The target is a hemerythrin domain-containing protein from Ferrovibrio sp.

Target sequence: MEFTAMSVFKLPAAAEFGLDAIDTEHREIADSINACVEMAAKVTTRLDLMLFHDLRQKMADHFLHEETIMQQAGFPWLSEHQAHHQKILVRLAALVTQCGDKGGIELVDLAAMFESLIDDVLRADLAFKTFLYEKNLLR

Starting binder: NERIEAIKFFFERMFLIRAALGRKPGESDEEFKKRLREKYEKKMKDIIADLKRKYPKLSKEFLEELEKELRKVIDKVLAEI

Every structure and outcome here is a computed prediction, not a measurement.

Problem: If you try K43L in the starting binder, our first reference, what do you anticipate for binding?

Solution: A predicted decline. The binder's Lys43, on helix 2, grazes the target's Glu115 and Asp119, whereas leucine only brushes its Arg123. A positive charge probably suits this acidic patch better.

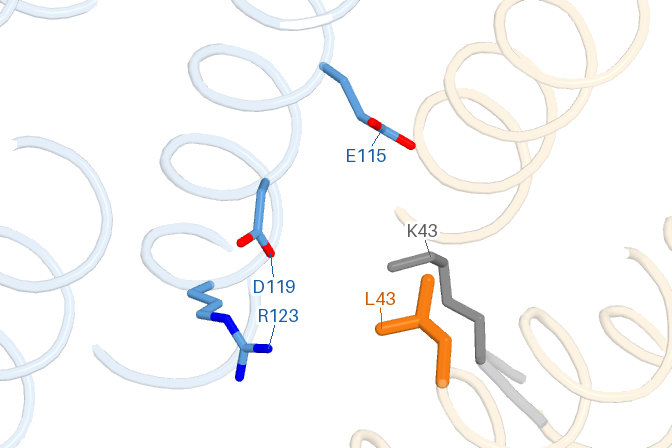
K43L, with the old side chain gray, the new one orange, and target Glu115, Asp119 and Arg123 blue. Each close-up shows one of several predicted models, with close polar atoms joined by dashes; the description keeps to bonds found in a majority of the models.

Problem: Suppose we introduce I17G. What happens to binding?

Solution: Predicted binding decreases. Ile17, on binder helix 1, rests against the target's Ala111 and Phe114, while glycine hardly reaches Ala111. The likely costs are lost hydrophobic packing and a floppier helix.

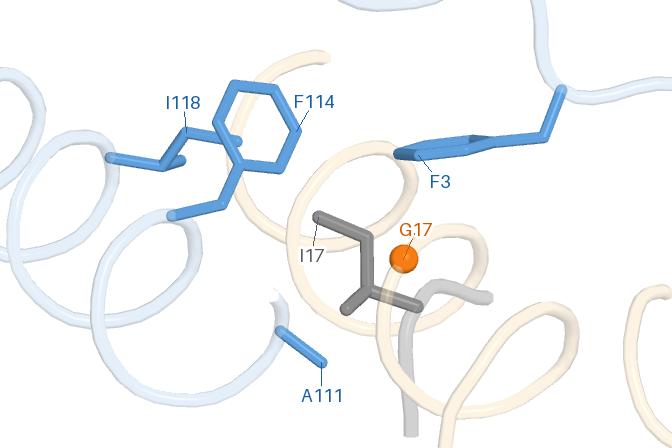
I17G beside target Ala111, Phe114 and Ile118.

Problem: If I7V/R13Q is made, does binding suffer?

Solution: No, it is predicted to improve, and this mutant becomes the reference. On binder helix 1, Val7 keeps isoleucine's contacts with the target's Leu122 and Leu126. Gln13 settles against target Ile118, which arginine only skims. The edits arrive together, so neither can claim the gain.

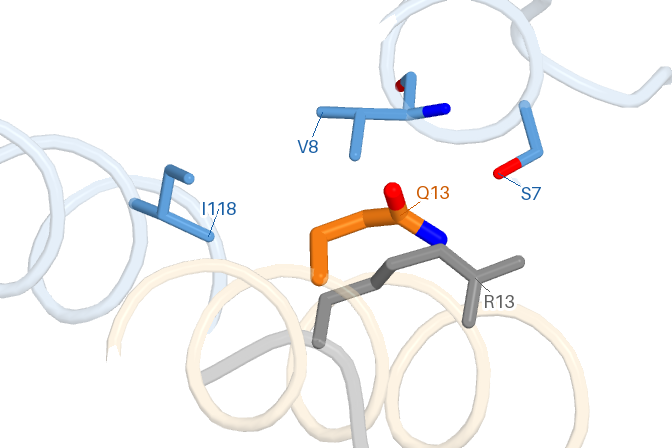
R13Q beside target Ser7, Val8 and Ile118.

Problem: True or false: the F9Q/D50E mutant is predicted to bind less tightly than the reference.

Solution: True. The binder's Phe9 lies against target Leu11 and Pro12; glutamine gives up Leu11 and hydrogen-bonds to the backbone of target Ala14. On helix 2, binder Glu50 gains a salt bridge to target Arg123 but, like aspartate, sits near the negative charge of target Glu80. Either edit could be responsible.

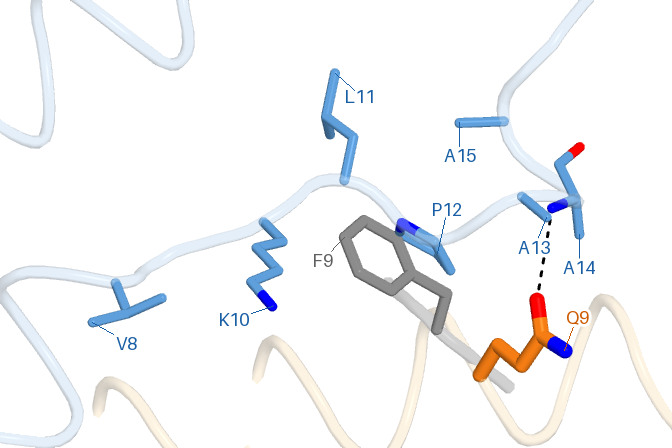
F9Q beside target Leu11, Pro12 and Ala14.

Problem: What outcome would you anticipate from R3L?

Solution: A decline in modelled binding. Near the start of helix 1, the binder's Arg3 hydrogen-bonds to target Thr130 and leans on Tyr133. Leucine trades both for contact with target Leu126, suggesting that a long, polar side chain fits better here.

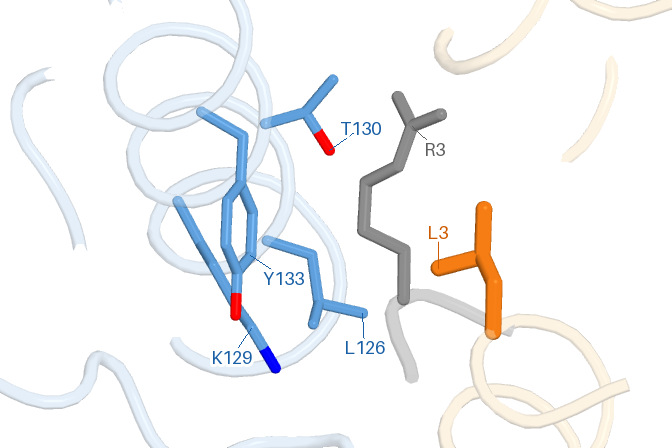
R3L beside target Leu126, Thr130 and Tyr133.

Problem: What happens to binding when K39H goes in?

Solution: Predicted binding increases, and the reference takes on this edit. On helix 2, the binder's Lys39 forms a salt bridge with target Glu115. Histidine instead hydrogen-bonds to that glutamate and nestles against it, so close fit may matter more here than a full charge.

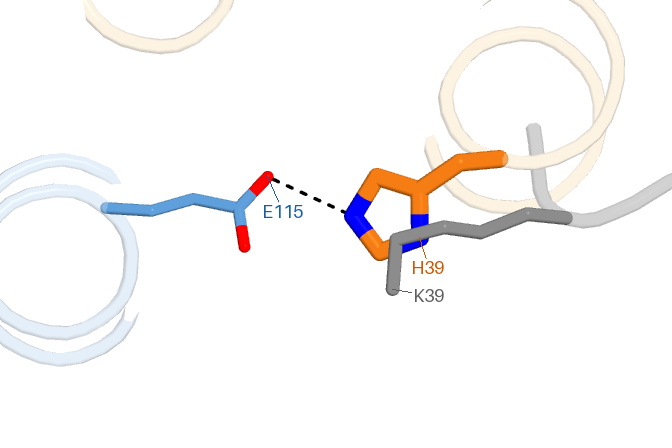
K39H beside target Glu115.

Problem: Would K43S/I47F hurt binding?

Solution: Yes, the predicted loss is large. In the reference, binder Lys43 touches target Glu115 and forms a salt bridge with Asp119, while serine makes no lasting contact. One turn along, binder Phe47 keeps isoleucine's contacts with target Leu122 and Arg123 and adds Leu126. Losing the lysine plausibly hurts, as with K43L, but the bulky ring may share the blame.

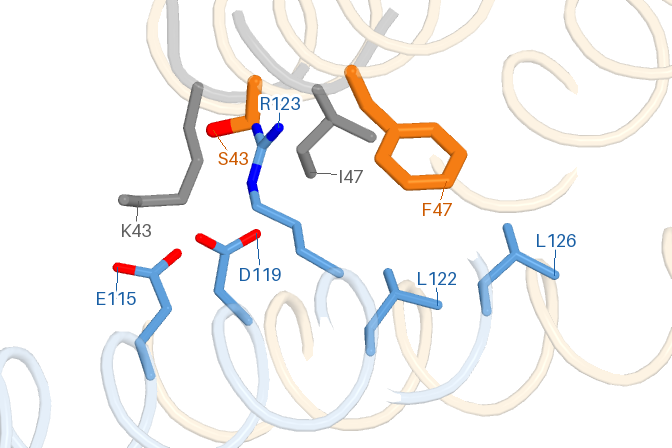
K43S/I47F beside target Glu115, Asp119, Leu122, Arg123 and Leu126.

Problem: True or false: R18Q loosens predicted binding relative to the reference.

Solution: False; the two are roughly equal, and the reference stays. Arg18, on binder helix 1, touches target Ala112 and forms a salt bridge with Glu115. Glutamine still touches Glu115 and hydrogen-bonds to the backbone of target Ala111, apparently an even trade.

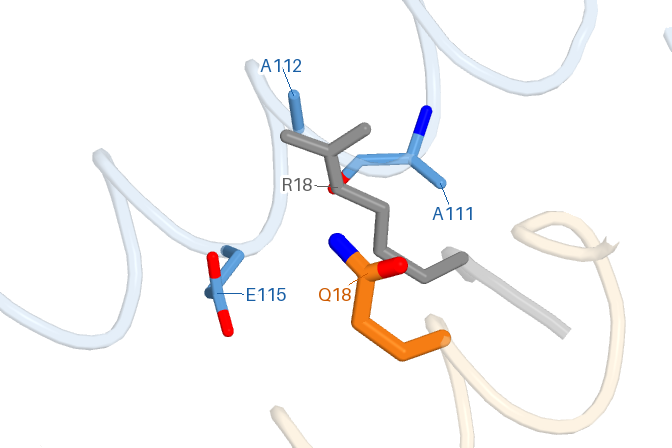
R18Q beside target Ala111, Ala112 and Glu115.

Problem: If you try I17G on the current reference, what do you expect?

Solution: A predicted decline again. Glycine removes the binder's contact with target Phe114 and leaves only a glancing touch on Ala111. The same result in two backgrounds argues for hydrophobic bulk here.

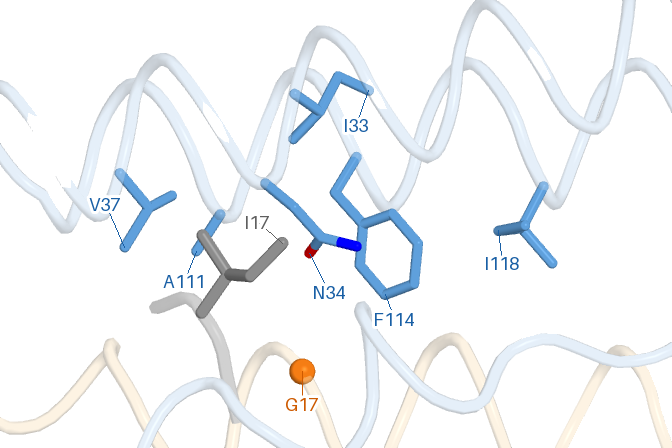
I17G beside target Val37, Ala111, Phe114 and Ile118.

Problem: Say we introduce Y40F. How does binding respond?

Solution: It increases in the prediction, making this mutant the reference. On binder helix 2, Phe40 still lies against target Glu115 but lacks tyrosine's hydrogen bond to it. Meanwhile, binder Lys43 gains a salt bridge to that glutamate. Removing the hydroxyl may free the carboxylate for a charged partner.

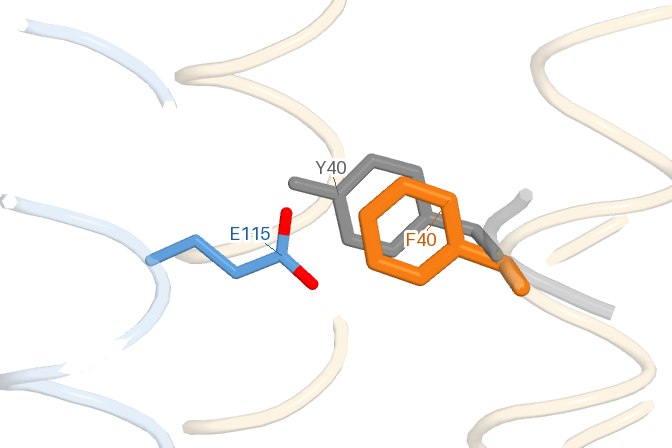
Y40F beside target Glu115.

Problem: If F9E is made, does binding suffer?

Solution: Yes, modelled binding weakens. The binder's Phe9 has no consistent partner in this reference, and glutamate reaches target Pro12. Elsewhere, however, binder Arg3 loses its hydrogen bond to target Thr130, and binder Ile47 leaves target Leu122. The cost may therefore be indirect.

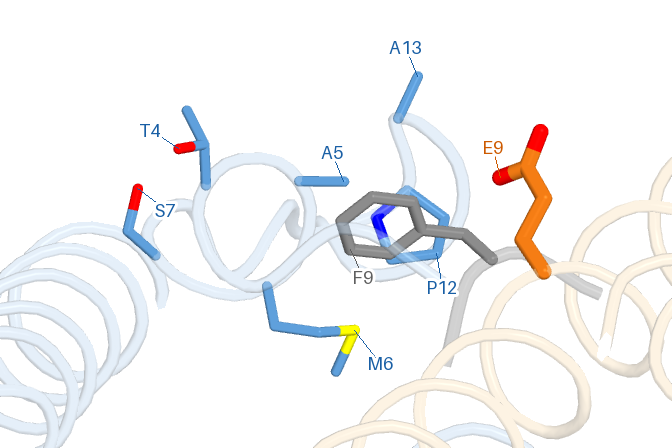
F9E beside target Met6, Pro12 and Ala13.

Problem: True or false: the R18M mutant is expected to bind less tightly than the reference.

Solution: True. Methionine touches the target's Ala111 and Glu115 but cannot replace arginine's salt bridge. Since uncharged glutamine is tolerated, binder position 18 seems to need hydrogen bonding more than charge.

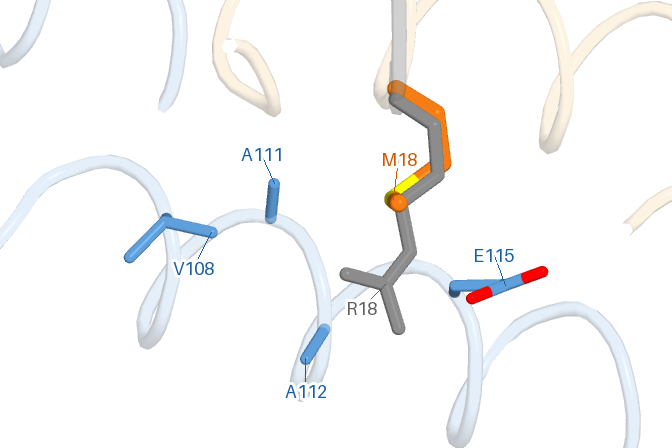
R18M beside target Ala111, Ala112 and Glu115.

Problem: What would you anticipate from A20Y?

Solution: A decline in predicted binding. Ala20, late in binder helix 1, has no stable target contact, while tyrosine reaches the target's Met1, Phe3, Met6 and Val37. Far away, the binder's loop residue Tyr55 loses contact with target Trp77 and a hydrogen bond to the Phe131 backbone, which may outweigh the added packing.

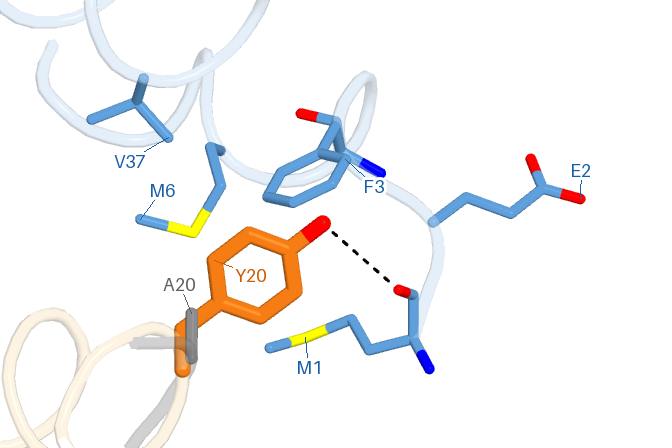
A20Y beside target Met1, Phe3, Met6 and Val37.

Problem: Suppose L51A goes in. What happens to binding?

Solution: Computed binding decreases. Leu51, on binder helix 2, sits against target Leu126, and alanine loses that contact. The binder also shifts on the target, and its Val7 leaves Leu126 too. Leucine probably helps seat both helices on this hydrophobic spot.

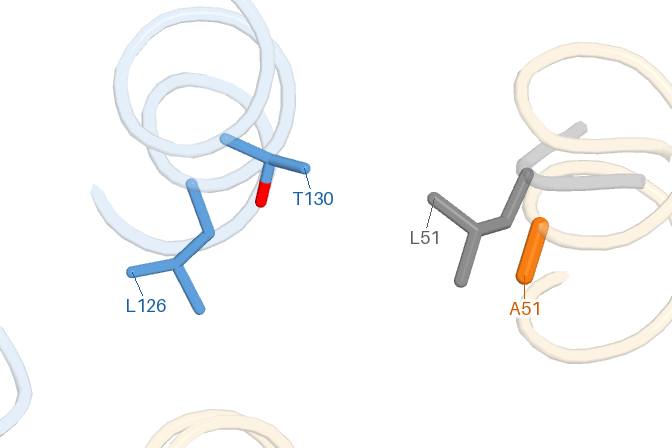
L51A beside target Leu126 and Thr130.

Problem: Would binding suffer with L51M?

Solution: Yes, according to the prediction. Methionine touches target Leu126 just as leucine does, so that contact does not explain the drop. Taken with the alanine mutant, it hints that leucine's branched shape matters as well as its reach.

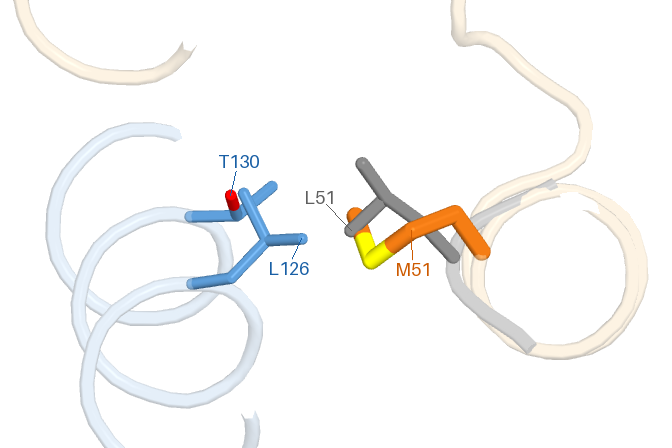
L51M beside target Leu126 and Thr130.

Problem: True or false: R3L/F10L gives weaker predicted binding than the reference.

Solution: True. Binder Leu3 loses arginine's hydrogen bond to target Thr130, and the binder shifts position. Its Leu10, on helix 1, keeps phenylalanine's contacts with target Ile118, Val121 and Leu122, but swaps Met6 and Asp125 for Pro12. R3L is the likelier culprit, since it also hurts alone in an earlier reference.

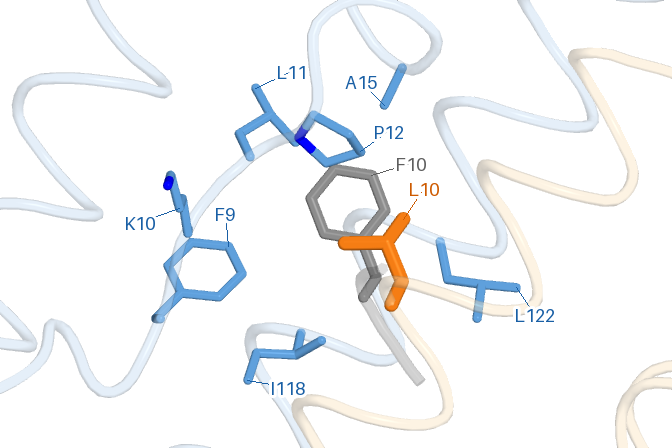
F10L beside target Pro12, Ile118 and Leu122.

Problem: If you try F10L/R18Q, what outcome do you anticipate?

Solution: A predicted improvement, and both edits join the reference. Binder Leu10 holds on to target Ile118, Val121 and Leu122 while releasing Met6 and Asp125. Binder Gln18 replaces the salt bridge to target Glu115 with a hydrogen bond. R18Q alone is about neutral in an earlier background, which hints at a role for leucine, but neither edit is isolated in this one.

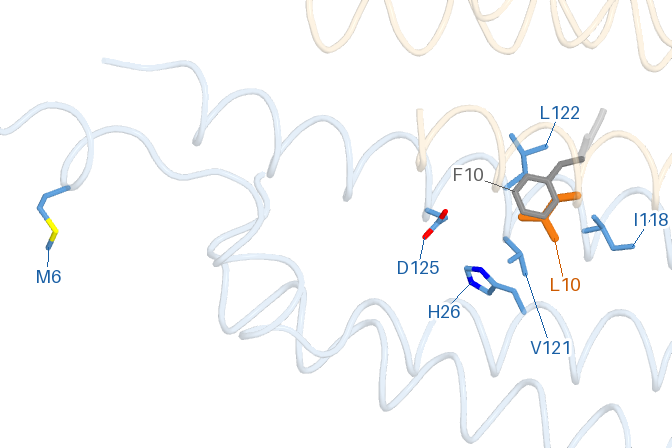
F10L beside target Met6, Ile118, Val121, Leu122 and Asp125.

That mutant is the best design overall. It carries I7V/F10L/R13Q/R18Q/K39H/Y40F and is predicted to bind far better than the start, with a confidently modelled interface.

Final binder: NERIEAVKFLFEQMFLIQAALGRKPGESDEEFKKRLREHFEKKMKDIIADLKRKYPKLSKEFLEELEKELRKVIDKVLAEI

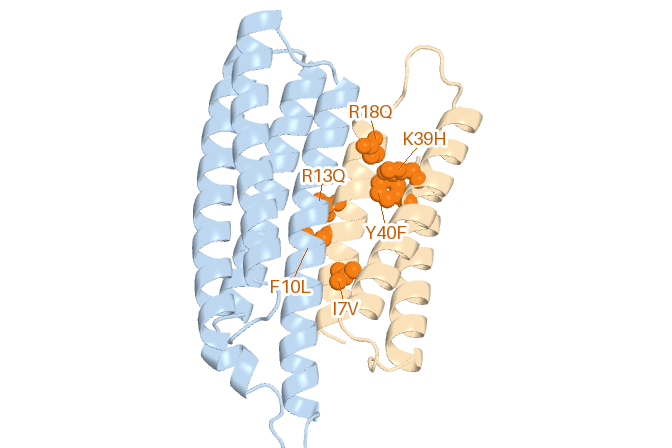
The final complex, with the target pale blue, the binder pale orange, and side chains that differ from the start as orange spheres.

The predictions favor a binder that covers the target's helices with aliphatic side chains. The binder's Val7, Leu10, Met14, Ile47 and Leu51 share the target strip of Ile118, Val121, Leu122 and Leu126, while its Ile17 and Leu21 cover the area around target Val37 and Ala111. Position 17 appears to need bulk, and position 51 prefers leucine to alanine or methionine.

Around the target's acidic Glu115 and Asp119, the favored binder offers a positive Lys43, hydrogen bonds from Gln18 and His39, and the plain ring of Phe40. Further hydrogen bonds link binder Arg3 to target Thr130, binder Gln13 to target Asn34, and binder Tyr55 to the target backbone at Ala127 and Phe131.

The predictions argue against hydrophobic replacements at binder positions 3, 18 and 43, glutamate at 9, and tyrosine at 20. An edit that adds contacts locally can still fare worse, so look at what the rest of the interface gives up.